Mutations in a nanobody designed against CcmA

The target was the bacterial cell shape determination protein CcmA.

Target sequence: MKSESDLKIEKLLKKGVKIPNPESIEIGPEVDTNRISGDGVVIYSGCKIFGRSMLILQGSILGYEGPVTIESCQIGPHVELKGGFFRNAVFLKKSSMGSGANVREGTILEEESSGRPPRL

Starting nanobody, numbered sequentially like the target: QVQLVESGGGSVQAGGSLRLSCAASGNTLSTYVTGWFRQAPGKEREGVAALMARFEVSYYADSVKGRFTVSLDNAKNTVYLQMNSLKPEDTALYYCAAVRNTRDIEGLPPSEYDYWGQGTQVTVSA

The predicted pose of the binder on its target:
Amino acid sequence: MKSESDLKIEKLLKKGVKIPNPESIEIGPEVDTNRISGDGVVIYSGCKIFGRSMLILQGSILGYEGPVTIESCQIGPHVELKGGFFRNAVFLKKSSMGSGANVREGTILEEESSGRPPRL
Amino acid sequence: QVQLVESGGGSVQAGGSLRLSCAASGNTLSTYVTGWFRQAPGKEREGVAALMARFEVSYYADSVKGRFTVSLDNAKNTVYLQMNSLKPEDTALYYCAAVRNTRDIEGLPPSEYDYWGQGTQVTVSA
């Protein structure tokens, strides 16, 4: 009766995620709903979310201007992905990407990865 | 594979302050969730604060909000718990813990943390 995606959407709604059009979004089987915050997160129509490493922190908004397809991204707090495709990327707090963006593996907005001090 | 060592515990009068340190070796804490836990005699171990430093996200138990602050010094690879306006009920053995799990840190239970320090005692006298 209910798909695995539908069950995950139900969990997200119960924890406070705002999903204006729940029947229009897709949540992949490996996505852990415990890694998606229920505080201030909004997922607009047509968004598709995949990957077990997917992380969405509080206040982040997906798909306000158009559908977002996102896979294995780590989304910091108050990030806005207005539309497009994002894969294997890290978005630090309050970053924003306009609609139609295509972000793939190797794109990062982070300073805090395990790097050495400035080059010698 | 990170090793954690707490320090800074001790005795203080109610209303006083202490700063606990959790020094890490083996890996940088900036890619970890670091949590502070405490256990008082006769009580269950409880989460006090947590920090996901990469994203500048912190969490505090209701009993300590406004009084405790968690922070990371990247250069020293050390997490601090600044404890102000201490009360006798804050008396406990305090533990530092860490995990690479980047899930939402609100209410993250002790079983989700992989690495633990040995604990440091905080005693607050009336």

Every structure and binding effect described here was computed rather than measured.

Once N27K+F55Y was introduced, the predicted interaction weakened. The binder's Phe55, in CDR2, had lain against a largely nonpolar target patch of Leu57, Gln74, Gly76, Pro77, Val90 and Leu92, whereas its Asn27, in CDR1, had no steady contact. The mutant could not be placed reliably, but tyrosine's hydroxyl may have suited that patch poorly.

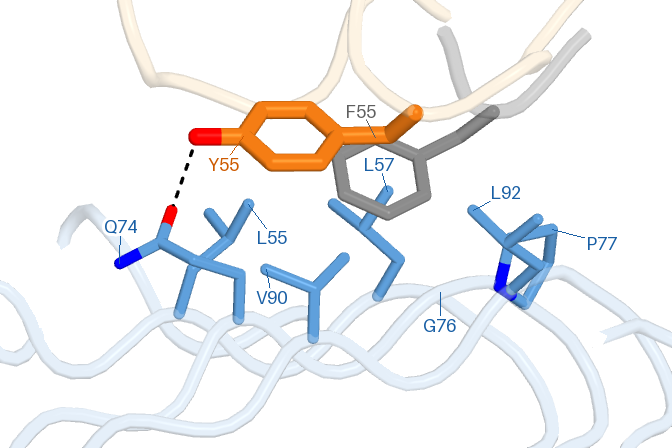
F55Y among target residues including Leu57, Pro77 and Leu92, with the old side chain gray, the new one orange and the target blue. Dashes in these pictures mark polar contacts in a single prediction; the text counts only contacts that most of the models share.

The computed outcome of S30T+F55N was a large loss, with no dependable pose. The binder's Ser30 had made no lasting contact, so the likelier cause was the exchange of its aromatic Phe55 for a small polar amide.

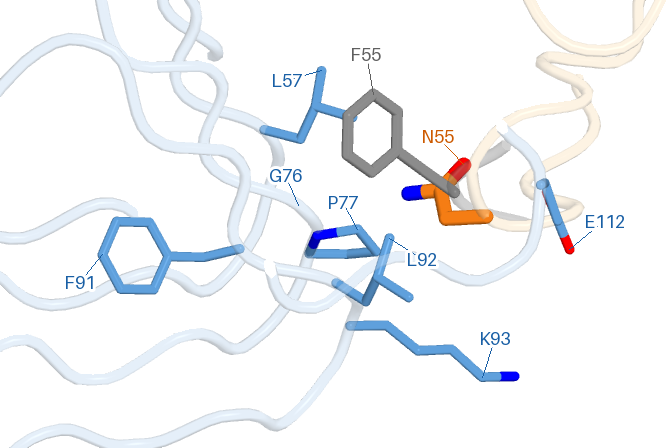
F55N overlaid on the parent's pose, near target Leu57, Pro77 and Leu92.

With N101D+D104E+I105L adopted in CDR3, the nanobody was predicted to bind more tightly, and this mutant became the parent. Its Asp101 formed a salt bridge with target Arg35, which the neutral asparagine had only grazed. Leu105 settled against target Arg35 and Ser37, where isoleucine had found no steady partner, while Glu104 kept only a light touch on target Asn34. The pose also shifted, bringing binder Met52 onto target Leu57 and easing binder Glu56 off its packing with target Lys93, so no single mutation could be credited.

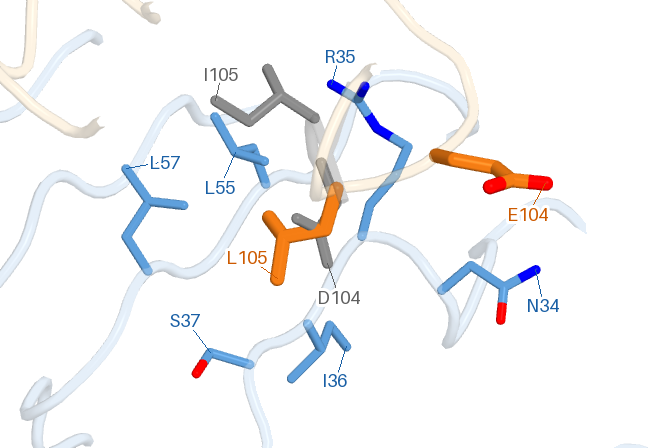
I105L and D104E near target Asn34, Arg35 and Ser37, with the old binder overlaid on the new pose.

The model suggested that T31S+E106D left binding about the same, and the parent was retained. Neither binder position engaged the target steadily before or after these conservative changes.

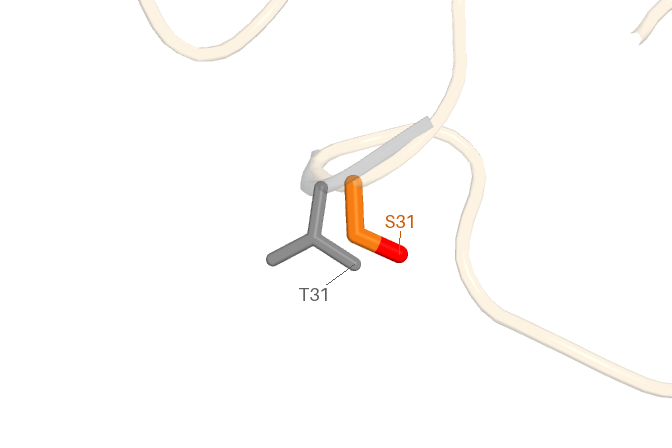
T31S, with no target residue close enough to be drawn.

With E56Q+V57I, the predicted association deteriorated sharply and the pose became uncertain. The binder's Glu56 had formed a salt bridge with target Lys93, despite lying near the like-charged target Glu111, and its Val57 had rested on target Pro77. Either the lost charge or the added bulk could have been responsible.

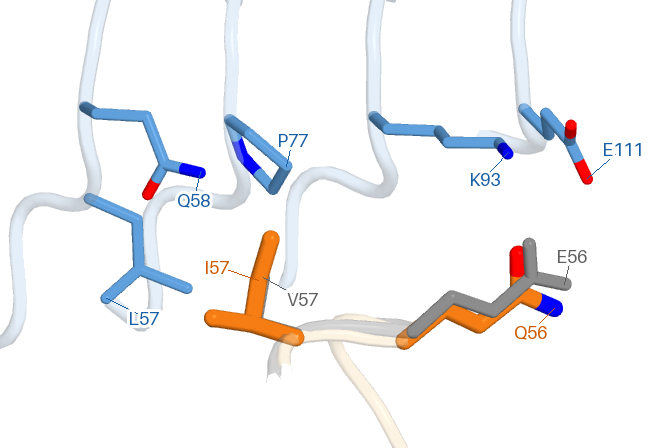
V57I and E56Q overlaid on the parent's pose, near target Pro77, Lys93 and Glu111.

The expected consequence of R54L+T102L was essentially preserved binding, and the parent stayed. Binder Leu54 kept arginine's contact with target Leu92 but not with Val90, and binder Glu104 moved against target Asn34. Position 102 still hydrogen-bonded to target Arg35 through its backbone, which required no threonine hydroxyl.

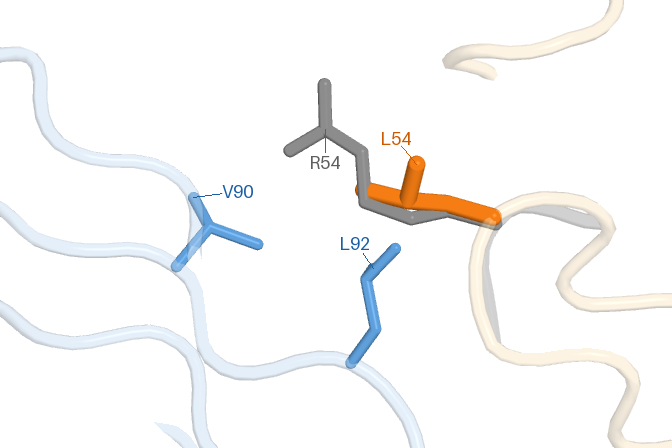
R54L beside target Val90 and Leu92.

Once T102L+E106D was introduced, the modelled interaction strengthened, giving a new parent. Binder Leu102 kept the backbone bond to target Arg35, and Asp106 remained out of contact. Elsewhere, binder Glu56 regained its packing on target Lys93 and Leu105 reached target Ile36, although the Asp101 salt bridge lapsed. Both mutations had appeared in neutral mutants, and their own contacts did not explain the gain.

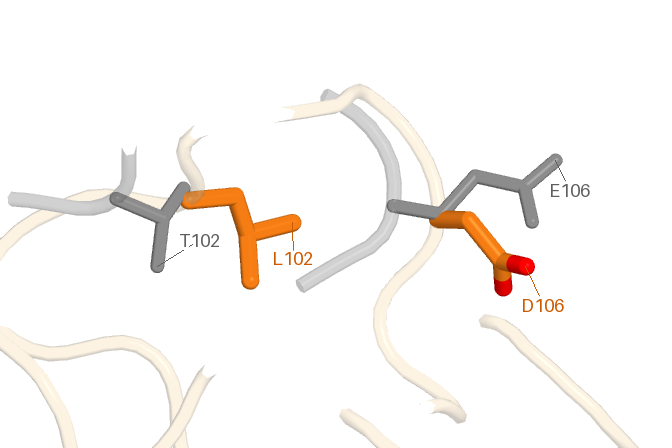
T102L and E106D, with no target residue close enough to be drawn.

The predicted outcome of D101N+L102F was a loss. Binder Asn101 gave up aspartate's light contacts with target Arg35 and Gln74, while Phe102 kept the backbone bond and added packing on target Leu55. However, binder Phe55 lost target Gln74 and Leu105 lost target Leu57. The larger ring may have disturbed its neighbours, or the negative charge may have been missed.

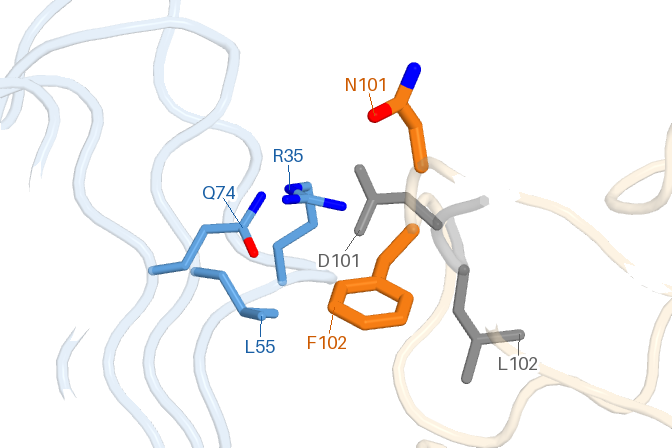
L102F and D101N near target Arg35, Leu55 and Gln74.

The F55Y+D101W mutant was computed to bind far more loosely. Binder Tyr55 still met target Leu55, Leu57, Gly76 and Leu92, but lacked phenylalanine's contacts with Gln74, Pro77 and Val90, again suggesting a poorly accommodated hydroxyl. Binder Trp101 only brushed target Arg35, with no charge to attract it, and Arg54 slipped off target Leu92.

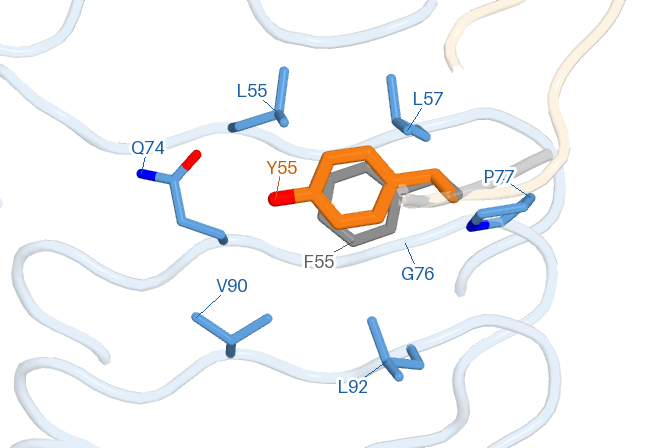
F55Y among target Leu55, Leu57, Gln74, Gly76, Pro77, Val90 and Leu92.

Modelling indicated that R54P+F55G+E56Y loosened binding greatly, leaving no trustworthy pose. The parent had used these CDR2 positions to engage target Leu92, the surrounding nonpolar patch and Lys93. Both the phenyl ring and the acid were now gone, and proline beside glycine may also have reshaped the loop.

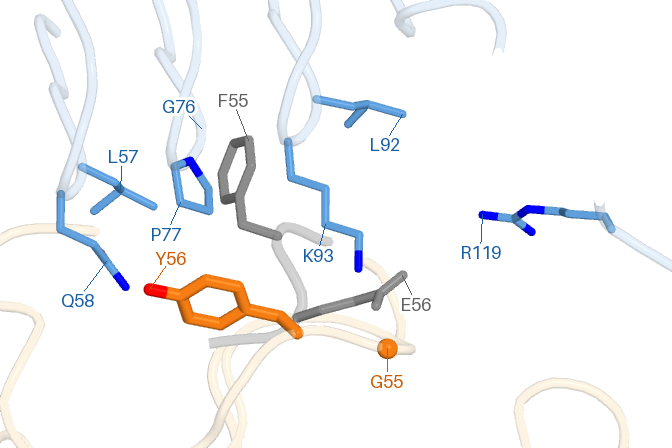
F55G and E56Y overlaid on the parent's pose, near target Leu57, Pro77, Leu92 and Lys93.

With R103M+L105F, the computed association deteriorated badly, and the binder could not be placed with confidence. Its Arg103 had only skimmed target Asp32, Asn34 and Arg35, whereas its Leu105 had nestled against target Arg35, Ile36, Ser37 and Leu57. A rigid ring may have fitted that site poorly, though the lost positive charge could also have mattered.

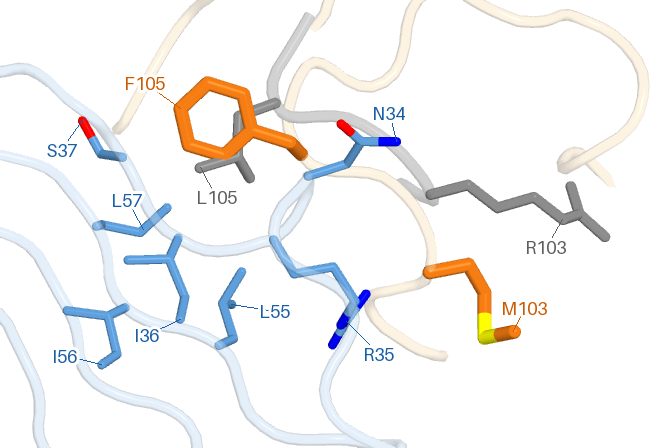
L105F and R103M near target Asn34, Arg35, Ile36, Ser37 and Leu57.

The predicted consequence of E56T+D101R+E104R was much weaker binding, without a reliable pose. The binder lost the acid that paired with target Lys93, and its acids near target Arg35 and Asn34 became arginines. Repulsion from Arg35 plausibly compounded the loss of the salt bridge.

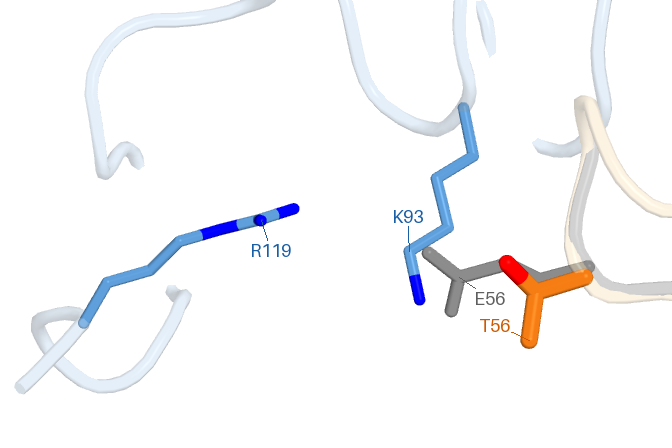
E56T overlaid on the parent's pose, near target Lys93 and Arg119.

Once R54E+F55D+L105Q was introduced, the modelled interaction weakened greatly and no convincing pose emerged. The binder now offered acids to the patch around target Leu92, and an amide where Leu105 had packed against target Ile36 and Leu57. Burying such groups probably cost more in lost hydration than these surfaces could repay.

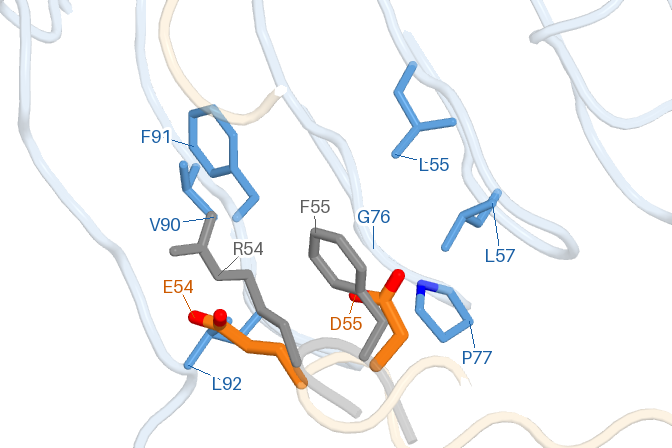
F55D and R54E overlaid on the parent's pose, near target Leu57, Val90 and Leu92.

The expected outcome of F55T+L102D+R103Q was a large loss, again with an uncertain pose. Threonine was probably too small to cover the target patch occupied by binder Phe55. The other mutations altered the charge of CDR3 around its backbone bond to target Arg35, and their share could not be separated.

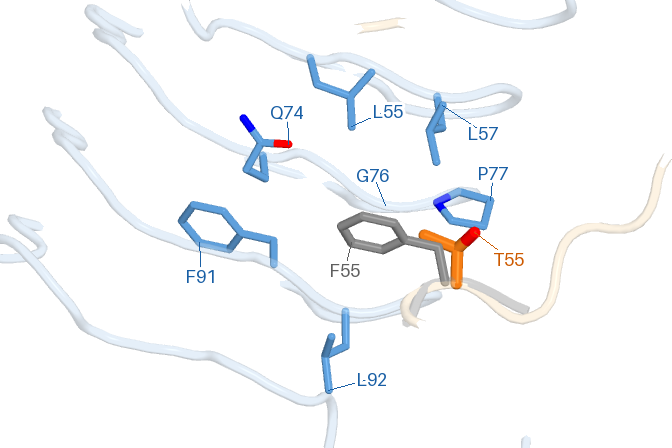
F55T overlaid on the parent's pose, near target Leu55, Leu57, Pro77 and Leu92.

With V33T+R54L adopted, the nanobody was predicted to bind more tightly, and the mutant became the parent. Binder Leu54 packed on target Leu92 as arginine had, offering a wholly nonpolar partner, while position 33 in CDR1 stayed out of steady contact. Since R54L had earlier been part of a neutral mutant, and the contacts were unchanged, the source of the gain was unclear.

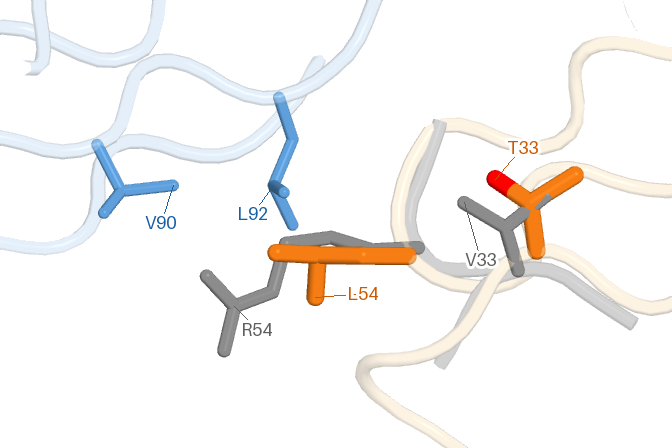
R54L and V33T, with target Val90 and Leu92.

The model suggested that E56Y+R103Y+L105Q loosened binding severely, with no credible placement. The mutant lacked the salt bridge to target Lys93 and the leucine that had packed on target Ile36 and Leu57. These losses seemed more telling than that of binder Arg103, which had only grazed target Asn34 and Arg35.

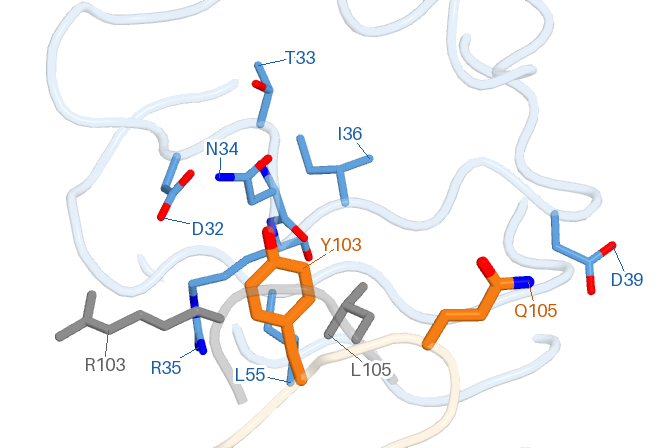
R103Y and L105Q overlaid on the parent's pose, near target Asn34, Arg35 and Ile36.

With R103I+L105V, the predicted association deteriorated greatly. Binder Ile103 brushed the same target residues as arginine, but Val105 merely grazed target Asn34 and Ile36, apparently too short to reproduce leucine's packing from Arg35 to Leu57. Binder Glu56 also lost its packing on target Lys93.

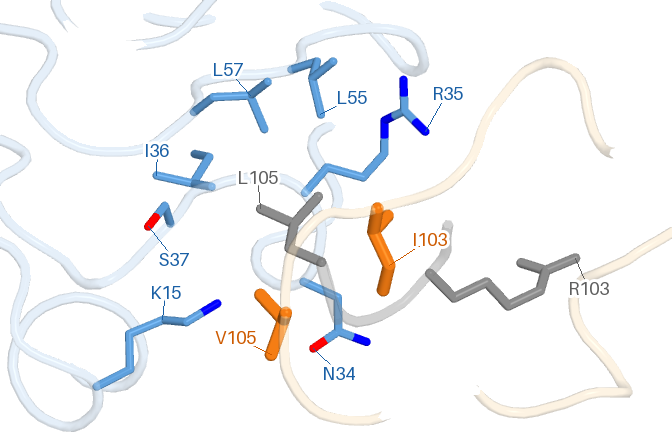
L105V and R103I near target Asn34, Arg35, Ile36, Ser37 and Leu57.

The computed consequence of L54I+R103K was weakened binding. Binder Ile54, branched nearer the backbone, only skimmed target Val90 and Leu92, whereas leucine had rested firmly on Leu92. Binder Lys103 remained peripheral, and Glu56 again lost its packing on target Lys93. Side-chain shape may therefore have mattered even with charge and hydrophobicity conserved.

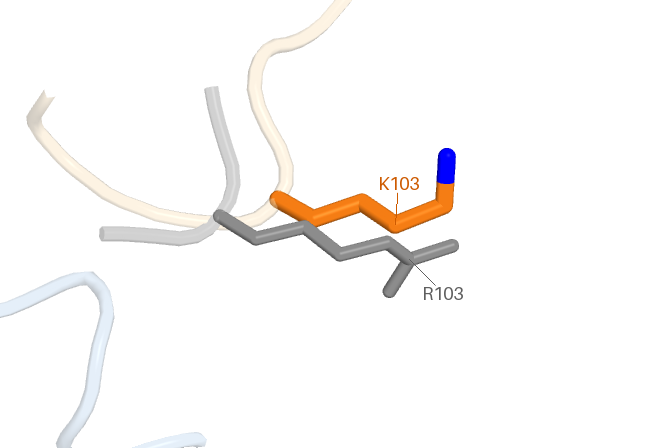
R103K, with no target residue close enough to be drawn.

The best design carried V33T+R54L+N101D+T102L+D104E+I105L+E106D. It was predicted to bind far better than the starting nanobody, with a confidently modelled interface in which binder Asp101 again paired with target Arg35.

Final sequence: QVQLVESGGGSVQAGGSLRLSCAASGNTLSTYTTGWFRQAPGKEREGVAALMALFEVSYYADSVKGRFTVSLDNAKNTVYLQMNSLKPEDTALYYCAAVRDLRELDGLPPSEYDYWGQGTQVTVSA

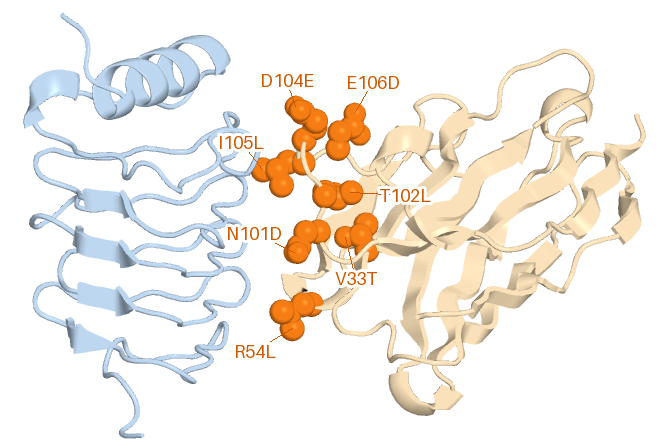
The final complex, with the target pale blue, the binder pale orange and the side chains that differ from the start as orange spheres.

The predictions favored a binder that gripped the target's loops with nonpolar side chains flanked by acids. In CDR2, this meant phenylalanine at 55 on the patch running from target Leu55 and Leu57 to Pro77, Val90 and Leu92, supported by leucine at 54 on Leu92, valine at 57 on Pro77, and glutamate at 56 paired with Lys93. In CDR3, it meant leucine at 105 against target Arg35, Ile36, Ser37 and Leu57, aspartate at 101 near Arg35, a backbone hydrogen bond from 102 to that same arginine, and glutamate at 104 against Asn34.

The predictions disfavored smaller, polar or hydroxyl-bearing replacements for binder Phe55, shorter, bulkier or polar replacements for Leu105, and removal of the acids at 56 and 101. Every mutant replacing binder Arg103 also fared worse, despite its light contacts. Because mutations always came in combination, these preferences remained inferences, best supported where a pattern recurred.